The target is killer cell lectin-like receptor subfamily F member 1 from the fish group Percomorphaceae, and the sequence used may represent a single domain.

Target sequence: MDKVILIKEKKTWDEALDYCREKHRDLVSITDRHQQRWVEKRAKMADTEFVWLGMRYTCTLDLWFWVSDRLVCYDNWAQDEKIEGCDRATAMKRDGKWYERREGESLNCICAL

The binder is a helical minibinder of 86 residues, with this starting sequence: SNERFAGYVLREAVEWLDAGDEEGLVKILRDGAEEIRANPDSPRAQKVLNAWSRAVPDIDILAVETEEEARRLARALLEVHREKRR

A model of the two together, with the target as the first chain:
């Protein structure tokens, strides 16, 4: 149904985005609980504690957004208060919760097919 | 539908801001303002309106109709973008 693939090579967030857009479709967007479950299954197989998702913060508009055309409605943030800064993006920890991480960190990523 | 359009507007605006592309911004801001006026009760249109109004509080987003008005908004957003990334 919702198909995703784990990329076990470490990449910065920008590198992960470019890779997923070149080789597949995009960095994964998670818009409901069903997609969350599929991504969780892939994240458990990761070589890194966190995996990149297709969400980043834009400090110009002060909001988190999916790089796809999807608006942020569903979320699974680990904390109510997120660190928000110009160089922050979203990663999923192995337990399925979302954290903001510096975009320059090298992590596995999950692409949408 | 307005759900897809609102998401598109936000994503495009961010991409044009990142590129520093005033012309791209003029187009998406003009189209976005028109959509917000047409769908004032849409939660997604409200998200777009709130994001833009917070970034440029001195400009009435809902009054943007002409290319010149959209360009003024685009330039204001580009200035905010530049300042926040210094």
């Amino acid at each position: 149904m919702d198909k995703v693939i784990l990329i076990k090579e470490k990449k910065t967030w920008d590198e992960a985005l470019d890779y997923c857009r070149e080789k597949h479709r995009d960095l994964v967007s998670i818009t409901d609980r069903h997609q969350q479950r599929w991504v969780e299954k892939r994240a458990k197989m990761a070589d890194t504690e966190f995996v990149w998702l297709g969400m980043r913060y834009t400090c110009t508009l002060d909001l988190w957004f999916w790089v796809s055309d999807r608006l942020v409605c569903y979320d699974n943030w680990a904390q109510d208060e997120k660190i928000e800064g110009c160089d922050r993006a979203t990663a999923m920890k192995r337990d399925g919760k979302w954290y903001e991480r510096r975009e320059g960190e090298s992590l596995n990523c999950i692409c949408a097919l | 539908s307005n759900e897809r359009f609102a998401g598109y507007v936000l994503r495009e605006a961010v991409e044009w801001l990142d590129a520093g592309d005033e012309e791209g911004l003029v187009k998406i801001l003009r189209d976005g303002a028109e959509e917000i006026r047409a769908n004032p009760d849409s939660p997604r249109a409200q998200k777009v309106l709130n994001a833009w109004s917070r970034a440029v509080p001195d400009i009435d987003i809902l009054a943007v109709e002409t290319e010149e008005e959209a360009r003024r908004l685009a330039r204001a957003l580009l200035e905010v973008h530049r300042e926040k990334r210094r």

The site centers on the target's strands and loops from Arg56 to Val72, joined by Cys86, Asp87 and the helical Arg21. It mixes nonpolar side chains, including Leu61, Leu63, Phe65 and Leu71, with charged ones such as Asp69 and Arg70. All structures here are predicted, and the binding outcomes are computed from them rather than measured.

The first variant combines Y8R and L10I in helix 1 of the binder, where Tyr8 grazes target Asp69 and Leu10 rests against target Leu63. Predicted binding improves over the starting design, and this variant becomes the running best. Arg8 lies against Asp69, and Ile10 reaches target Phe65 as well as Leu63. Binder Lys47 gains contact with target Leu71, while binder Lys84 loses its polar bonds to target Cys59 and Asp62. Charge complementarity and fuller nonpolar packing are both plausible causes, which this pair cannot separate.

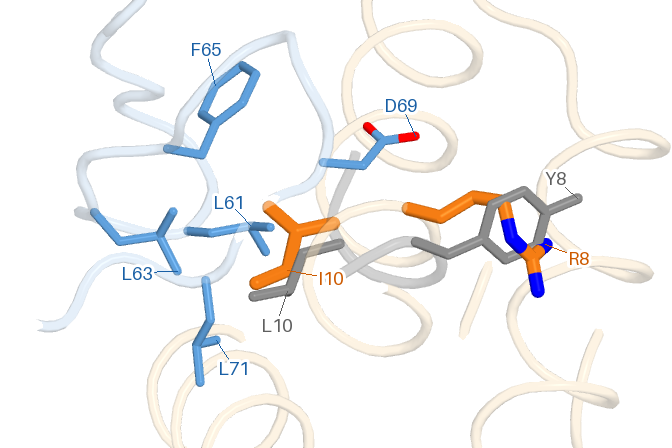
Y8R and L10I, with old side chains in gray, new ones in orange, and target Leu61, Leu63, Phe65, Asp69 and Leu71 in blue. Only one of the repeated predictions is pictured each time, with dashes for its possible hydrogen bonds; the text follows the consensus of the predictions, so the two can differ.

R8A trims the binder arginine lying against target Asp69 to a methyl group. On evaluation, it hurts predicted binding severely. The complex cannot be modelled with confidence, so no new contacts can be described, but the loss of a long, positive side chain beside a carboxylate is a likely cause.

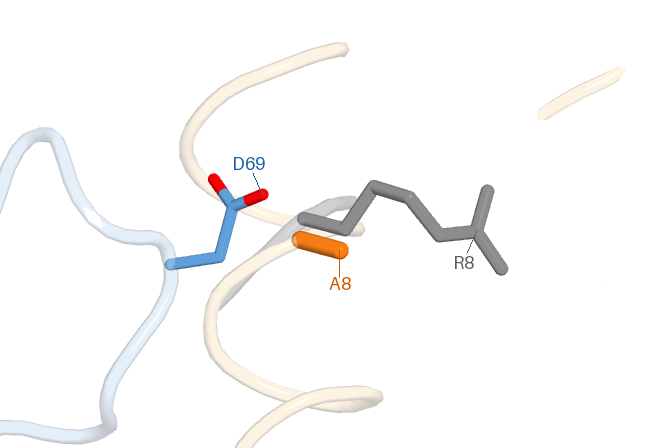
R8A beside target Asp69.

K27E reverses a charge in binder helix 2, where Lys27 has no consistent contact with the target. The computed effect on binding is favorable, and the substitution is carried forward. Glu27 also stays clear of the target, so the contacts do not explain the gain.

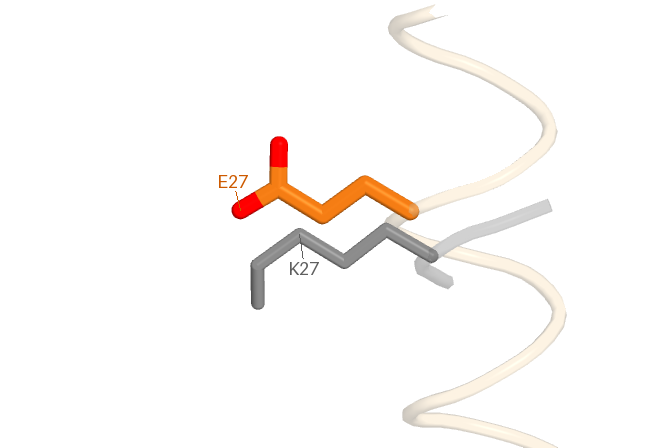
K27E, with no target residue close enough to draw.

D18E adds a methylene to binder Asp18, which in the running best only brushes target Arg56 from helix 1. Predicted affinity stands below that of the running best. Glu18 forms a salt bridge with Arg56, but binder Arg4 leaves target Asp69 and binder Arg11 moves away from target Arg21. The new ion pair may come at the price of a shift along the helix.

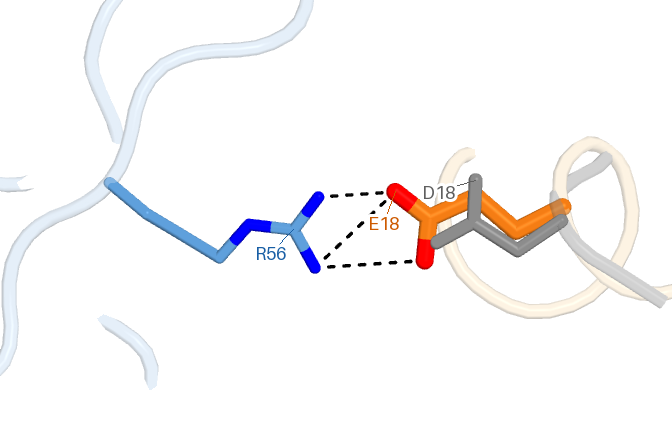
D18E beside target Arg56.

G7A places a methyl group on binder Gly7, a helix 1 residue in marginal contact with target Asp69. In the computational screen, it is predicted to weaken binding. Ala7 meets target Asp69, Arg70 and Leu71, and among other shifts, binder Arg4 and Arg85 lose their packing against target Asp69 and Cys86, respectively. Although alanine generally suits a helix better, glycine may let this one sit closer to the target loop.

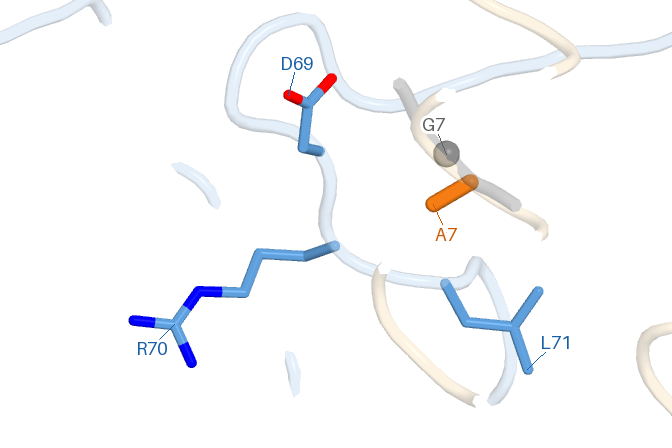
G7A with target Asp69, Arg70 and Leu71.

D18L and L77R together replace binder Asp18, at the edge of target Arg56, and binder Leu77, which skims target Thr60 and Leu61 from helix 4. The consequence is much worse predicted binding. No reliable arrangement of the complex emerges. Removing an acid near Arg56 and bringing a charge near the nonpolar Leu61 could each be costly, and neither is isolated.

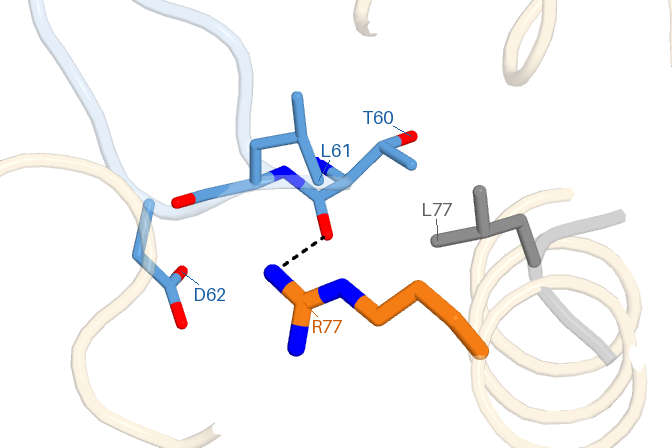
L77R with target Thr60, Leu61 and Asp62.

G7K is paired with R54L. Binder Gly7 lies just within reach of target Asp69, while binder Arg54 in helix 3 hydrogen-bonds to the backbone of target Leu61 and Asp62. Evaluated together, they greatly hurt modelled binding, and the binder's placement becomes uncertain. A leucine side chain cannot supply those hydrogen bonds, and lysine may crowd the target loop, so either or both could be responsible.

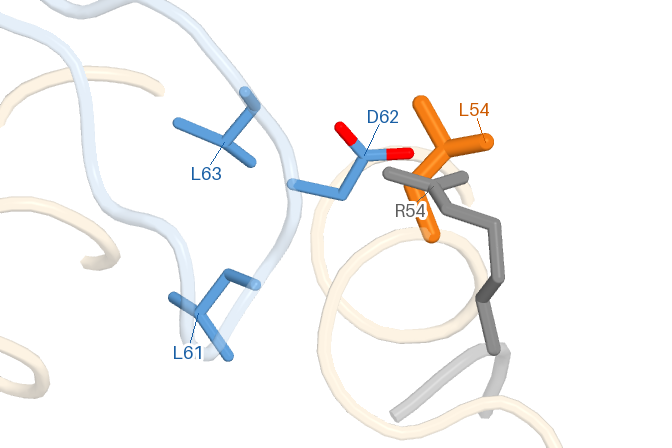
R54L, laid onto the earlier design's pose, with target Leu61, Asp62 and Leu63.

R8Y restores the starting tyrosine in place of binder Arg8, which leans on target Asp69. The predicted effect on binding is unfavorable. Tyr8 still packs against Asp69, suggesting that arginine contributes through its charge as well as its reach. Because binder Ile10 is retained, this comparison supports a benefit from Y8R in its own right.

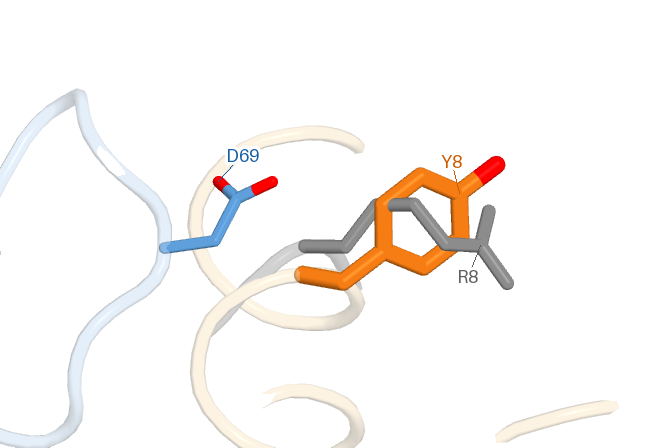
R8Y beside target Asp69.

E35F puts an aromatic ring in binder helix 2, where Glu35 makes no lasting contact with the target. Computed affinity stands above that of the running best, and the substitution is kept. Phe35 does not engage the target either, although binder Ala6 now rests on target Leu71. An indirect effect on the packing of the binder's helices is possible, but the contacts do not establish one.

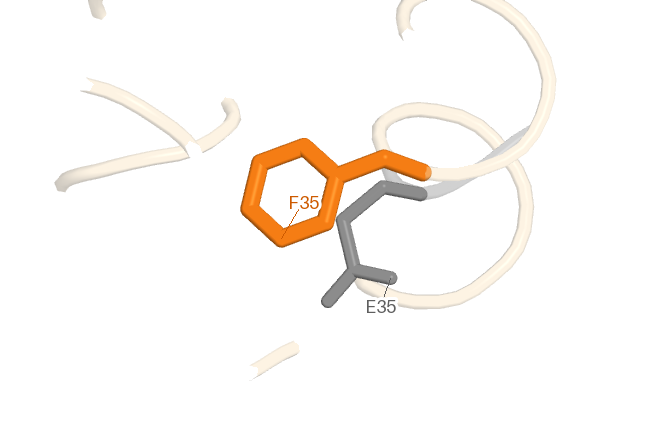
E35F, with no target residue within drawing range.

G7R introduces a long, charged side chain at binder Gly7, which now lightly touches target Asp69 and Leu71. The screen predicts much weaker binding. Arg7 only grazes Asp69 despite their opposite charges. Binder Arg4 and Ala6 come away from target Arg70 and Leu71, while binder Arg44 and Lys47 gain contacts on the same loop. Taken with G7A, this suggests that a side chain at position 7 disturbs the seating of helix 1.

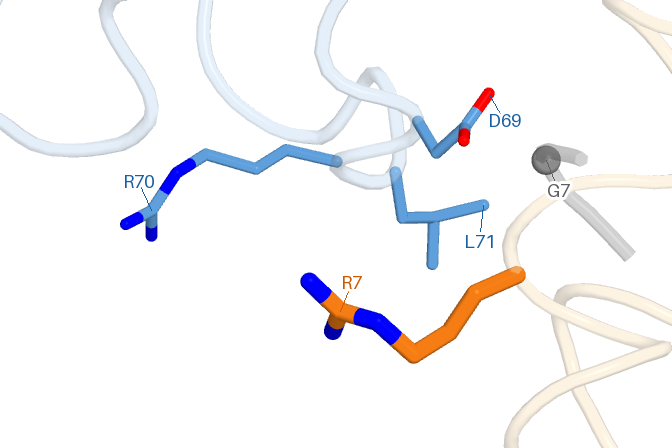
G7R with target Asp69, Arg70 and Leu71.

R4G removes the side chain of binder Arg4, a loop residue that lies against target Arg70 despite their shared positive charge. With this substitution, predicted binding worsens. Gly4 makes only a glancing contact with target Asp69. The arginine's packing may outweigh the repulsion, or glycine may loosen the approach to helix 1.

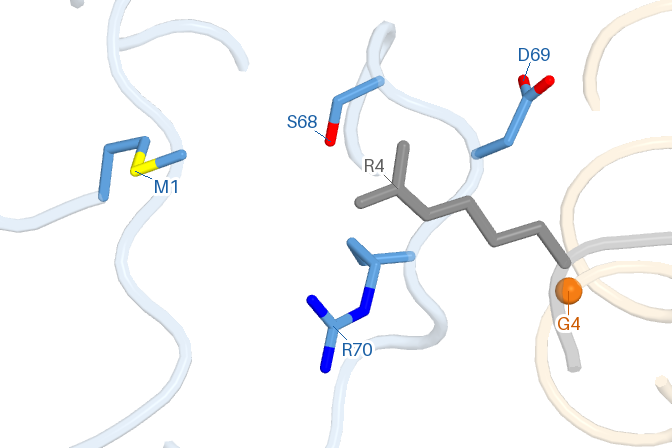
R4G with target Met1, Ser68, Asp69 and Arg70.

R85L alters binder helix 4, where Arg85 rests on target Cys86 and forms a salt bridge with target Asp87. When evaluated, it hurts computed binding. Leu85 keeps the Cys86 contact but cannot pair with Asp87, which points to the charge as a useful part of this side chain.

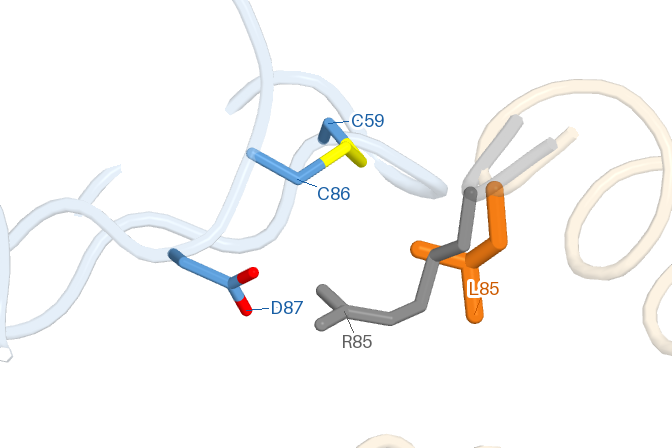
R85L with target Cys59, Cys86 and Asp87.

R8Y is now applied to the running best that carries Phe35, where binder Arg8 still adjoins target Asp69. The modelled effect on binding is strongly unfavorable. Tyrosine again preserves the contact without the charge, consistent with an electrostatic role for arginine. The contacts do not show why the penalty is larger in this background.

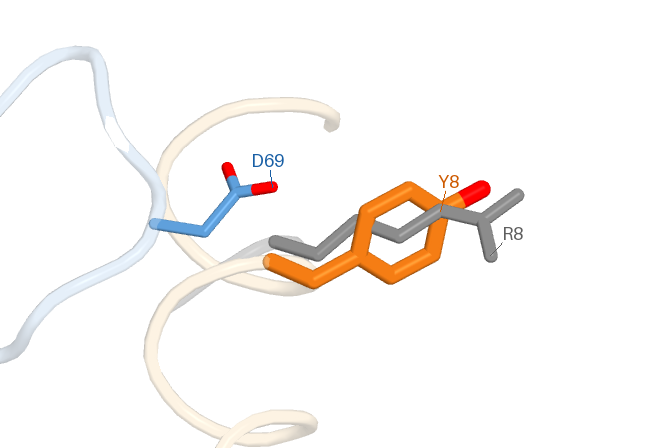
R8Y and the neighboring target Asp69.

R11I and E15W change successive turns of binder helix 1. Arg11 extends across target Phe65, Val67 and Asp69 and forms a salt bridge with the last. It also lies near the positive target Arg21, which binder Glu15 just reaches. Predicted affinity falls far below that of the running best. Ile11 retains the packing without the salt bridge, Trp15 finds no stable partner, and binder Arg4 no longer rests on target Arg70. The lost ion pair is a plausible cause, though E15W may contribute.

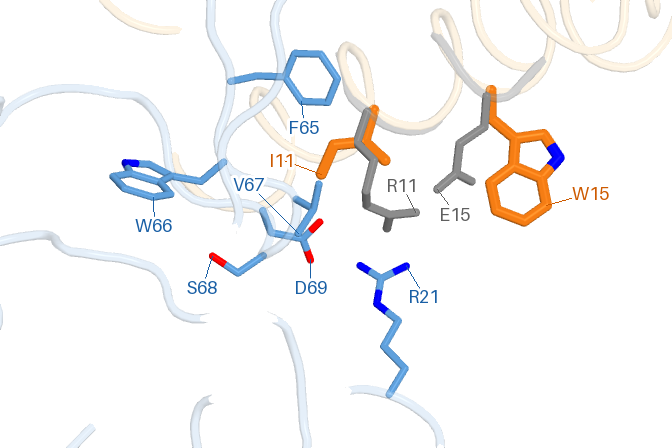
R11I and E15W with target Arg21 and the stretch from Phe65 to Asp69.

H81Q replaces binder His81 in helix 4, which both packs against and hydrogen-bonds to target Thr60. It is predicted to weaken binding. Gln81 stays against Thr60 without the hydrogen bond, and a new bond from binder Lys84 to the backbone of target Cys59 apparently does not compensate. The rigid histidine ring may position its polar atoms better than flexible glutamine does.

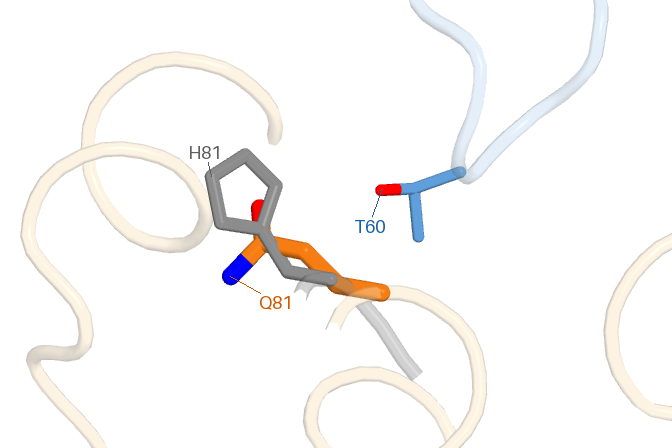
H81Q beside target Thr60.

L17V and A51T act on binder helices 1 and 3, where Leu17 sits against target Thr60 and Ala51 scarcely reaches target Leu61 and Leu63. For this pair, expected binding worsens sharply. Val17 still meets Thr60 and Thr51 packs against both leucines, but binder Ile10 loses target Phe65. Both new residues are beta-branched, which helices tend to disfavor, and threonine may also crowd the nonpolar patch. Their separate effects are unresolved.

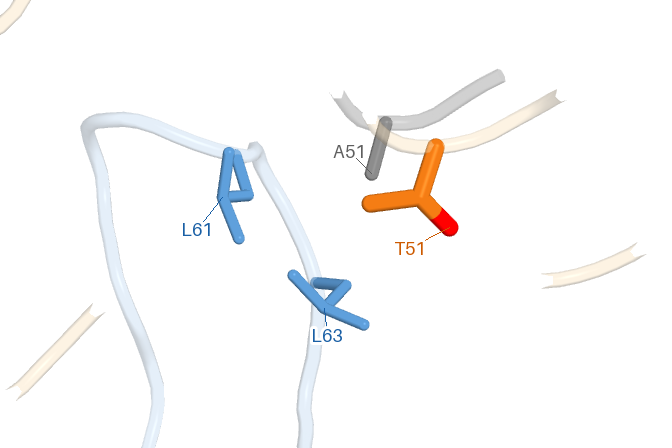
A51T with target Leu61 and Leu63.

K47L removes a charge from binder helix 3, where Lys47 skirts target Leu71 and Val72. It neither helps nor hurts predicted binding appreciably, and the running best is retained. Leu47 has no persistent target contact, while binder Glu3 gains packing with target Leu71 and binder Arg85 loses it with target Cys86. Position 47 appears to be peripheral.

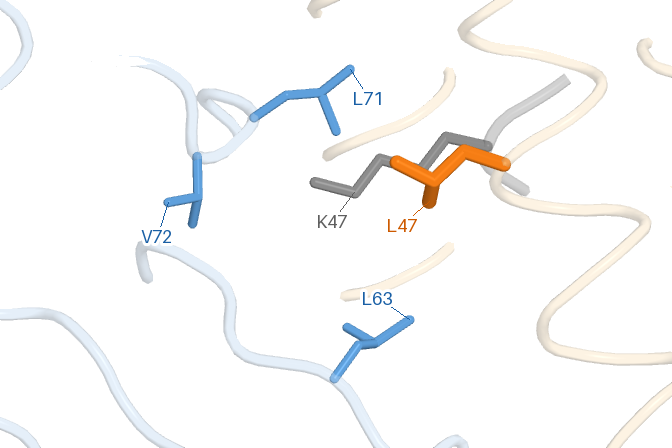
K47L with target Leu63, Leu71 and Val72.

V14L enlarges binder Val14, which is seated on target Thr58 and Phe65 from helix 1. The computed effect on binding is highly unfavorable. Leu14 keeps both partners and adds target Leu61, as does binder Ile10, but binder Leu17 leaves target Thr60 and binder Arg85 leaves target Cys86. The larger side chain probably overfills a space that suits valine and shifts the surrounding interface.

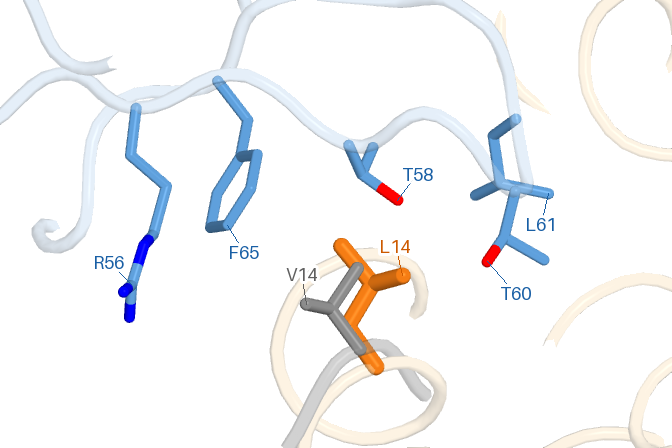
V14L with target Arg56, Thr58, Thr60, Leu61 and Phe65.

The best design of the series carries Y8R, L10I, K27E and E35F. It ranks far above the starting design in predicted binding, and its interface is modelled with confidence.

Final sequence: SNERFAGRVIREAVEWLDAGDEEGLVEILRDGAEFIRANPDSPRAQKVLNAWSRAVPDIDILAVETEEEARRLARALLEVHREKRR

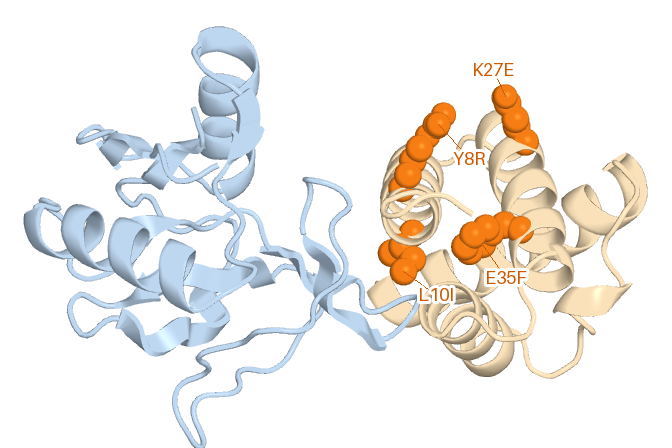
The whole final complex, with the target in pale blue, the binder in pale orange and side chains that differ from the start as orange spheres.

Against this target, the predictions favor closely fitted nonpolar contacts bordered by complementary charges. Binder Ile10, Val14, Leu17 and Trp52 cover target Thr58, Thr60, Leu61, Leu63 and Phe65, with the compact valine preferred over leucine at position 14. The benefit of Ile10 is not isolated, and Trp52 is never varied. Arginine is favored at binder position 8 beside target Asp69 and at position 85 beside target Asp87, and histidine at position 81 for its hydrogen bond to target Thr60. Paired substitutions suggest also keeping binder Arg11, for its salt bridge to Asp69, and binder Arg54, for its bonds to the target backbone. Elsewhere on the binder, the predictions prefer aspartate at position 18 opposite target Arg56, glycine at 7 and arginine at 4, along with Glu27 and Phe35 for reasons the contacts leave open.

The predictions disfavor adding a side chain at binder position 7, lengthening those at 14 and 18, and removing the positive charges that face target Asp69 and Asp87. Added contact alone is a poor guide, since G7A, D18E and V14L each touch the target more at the substituted position and each lowers predicted binding.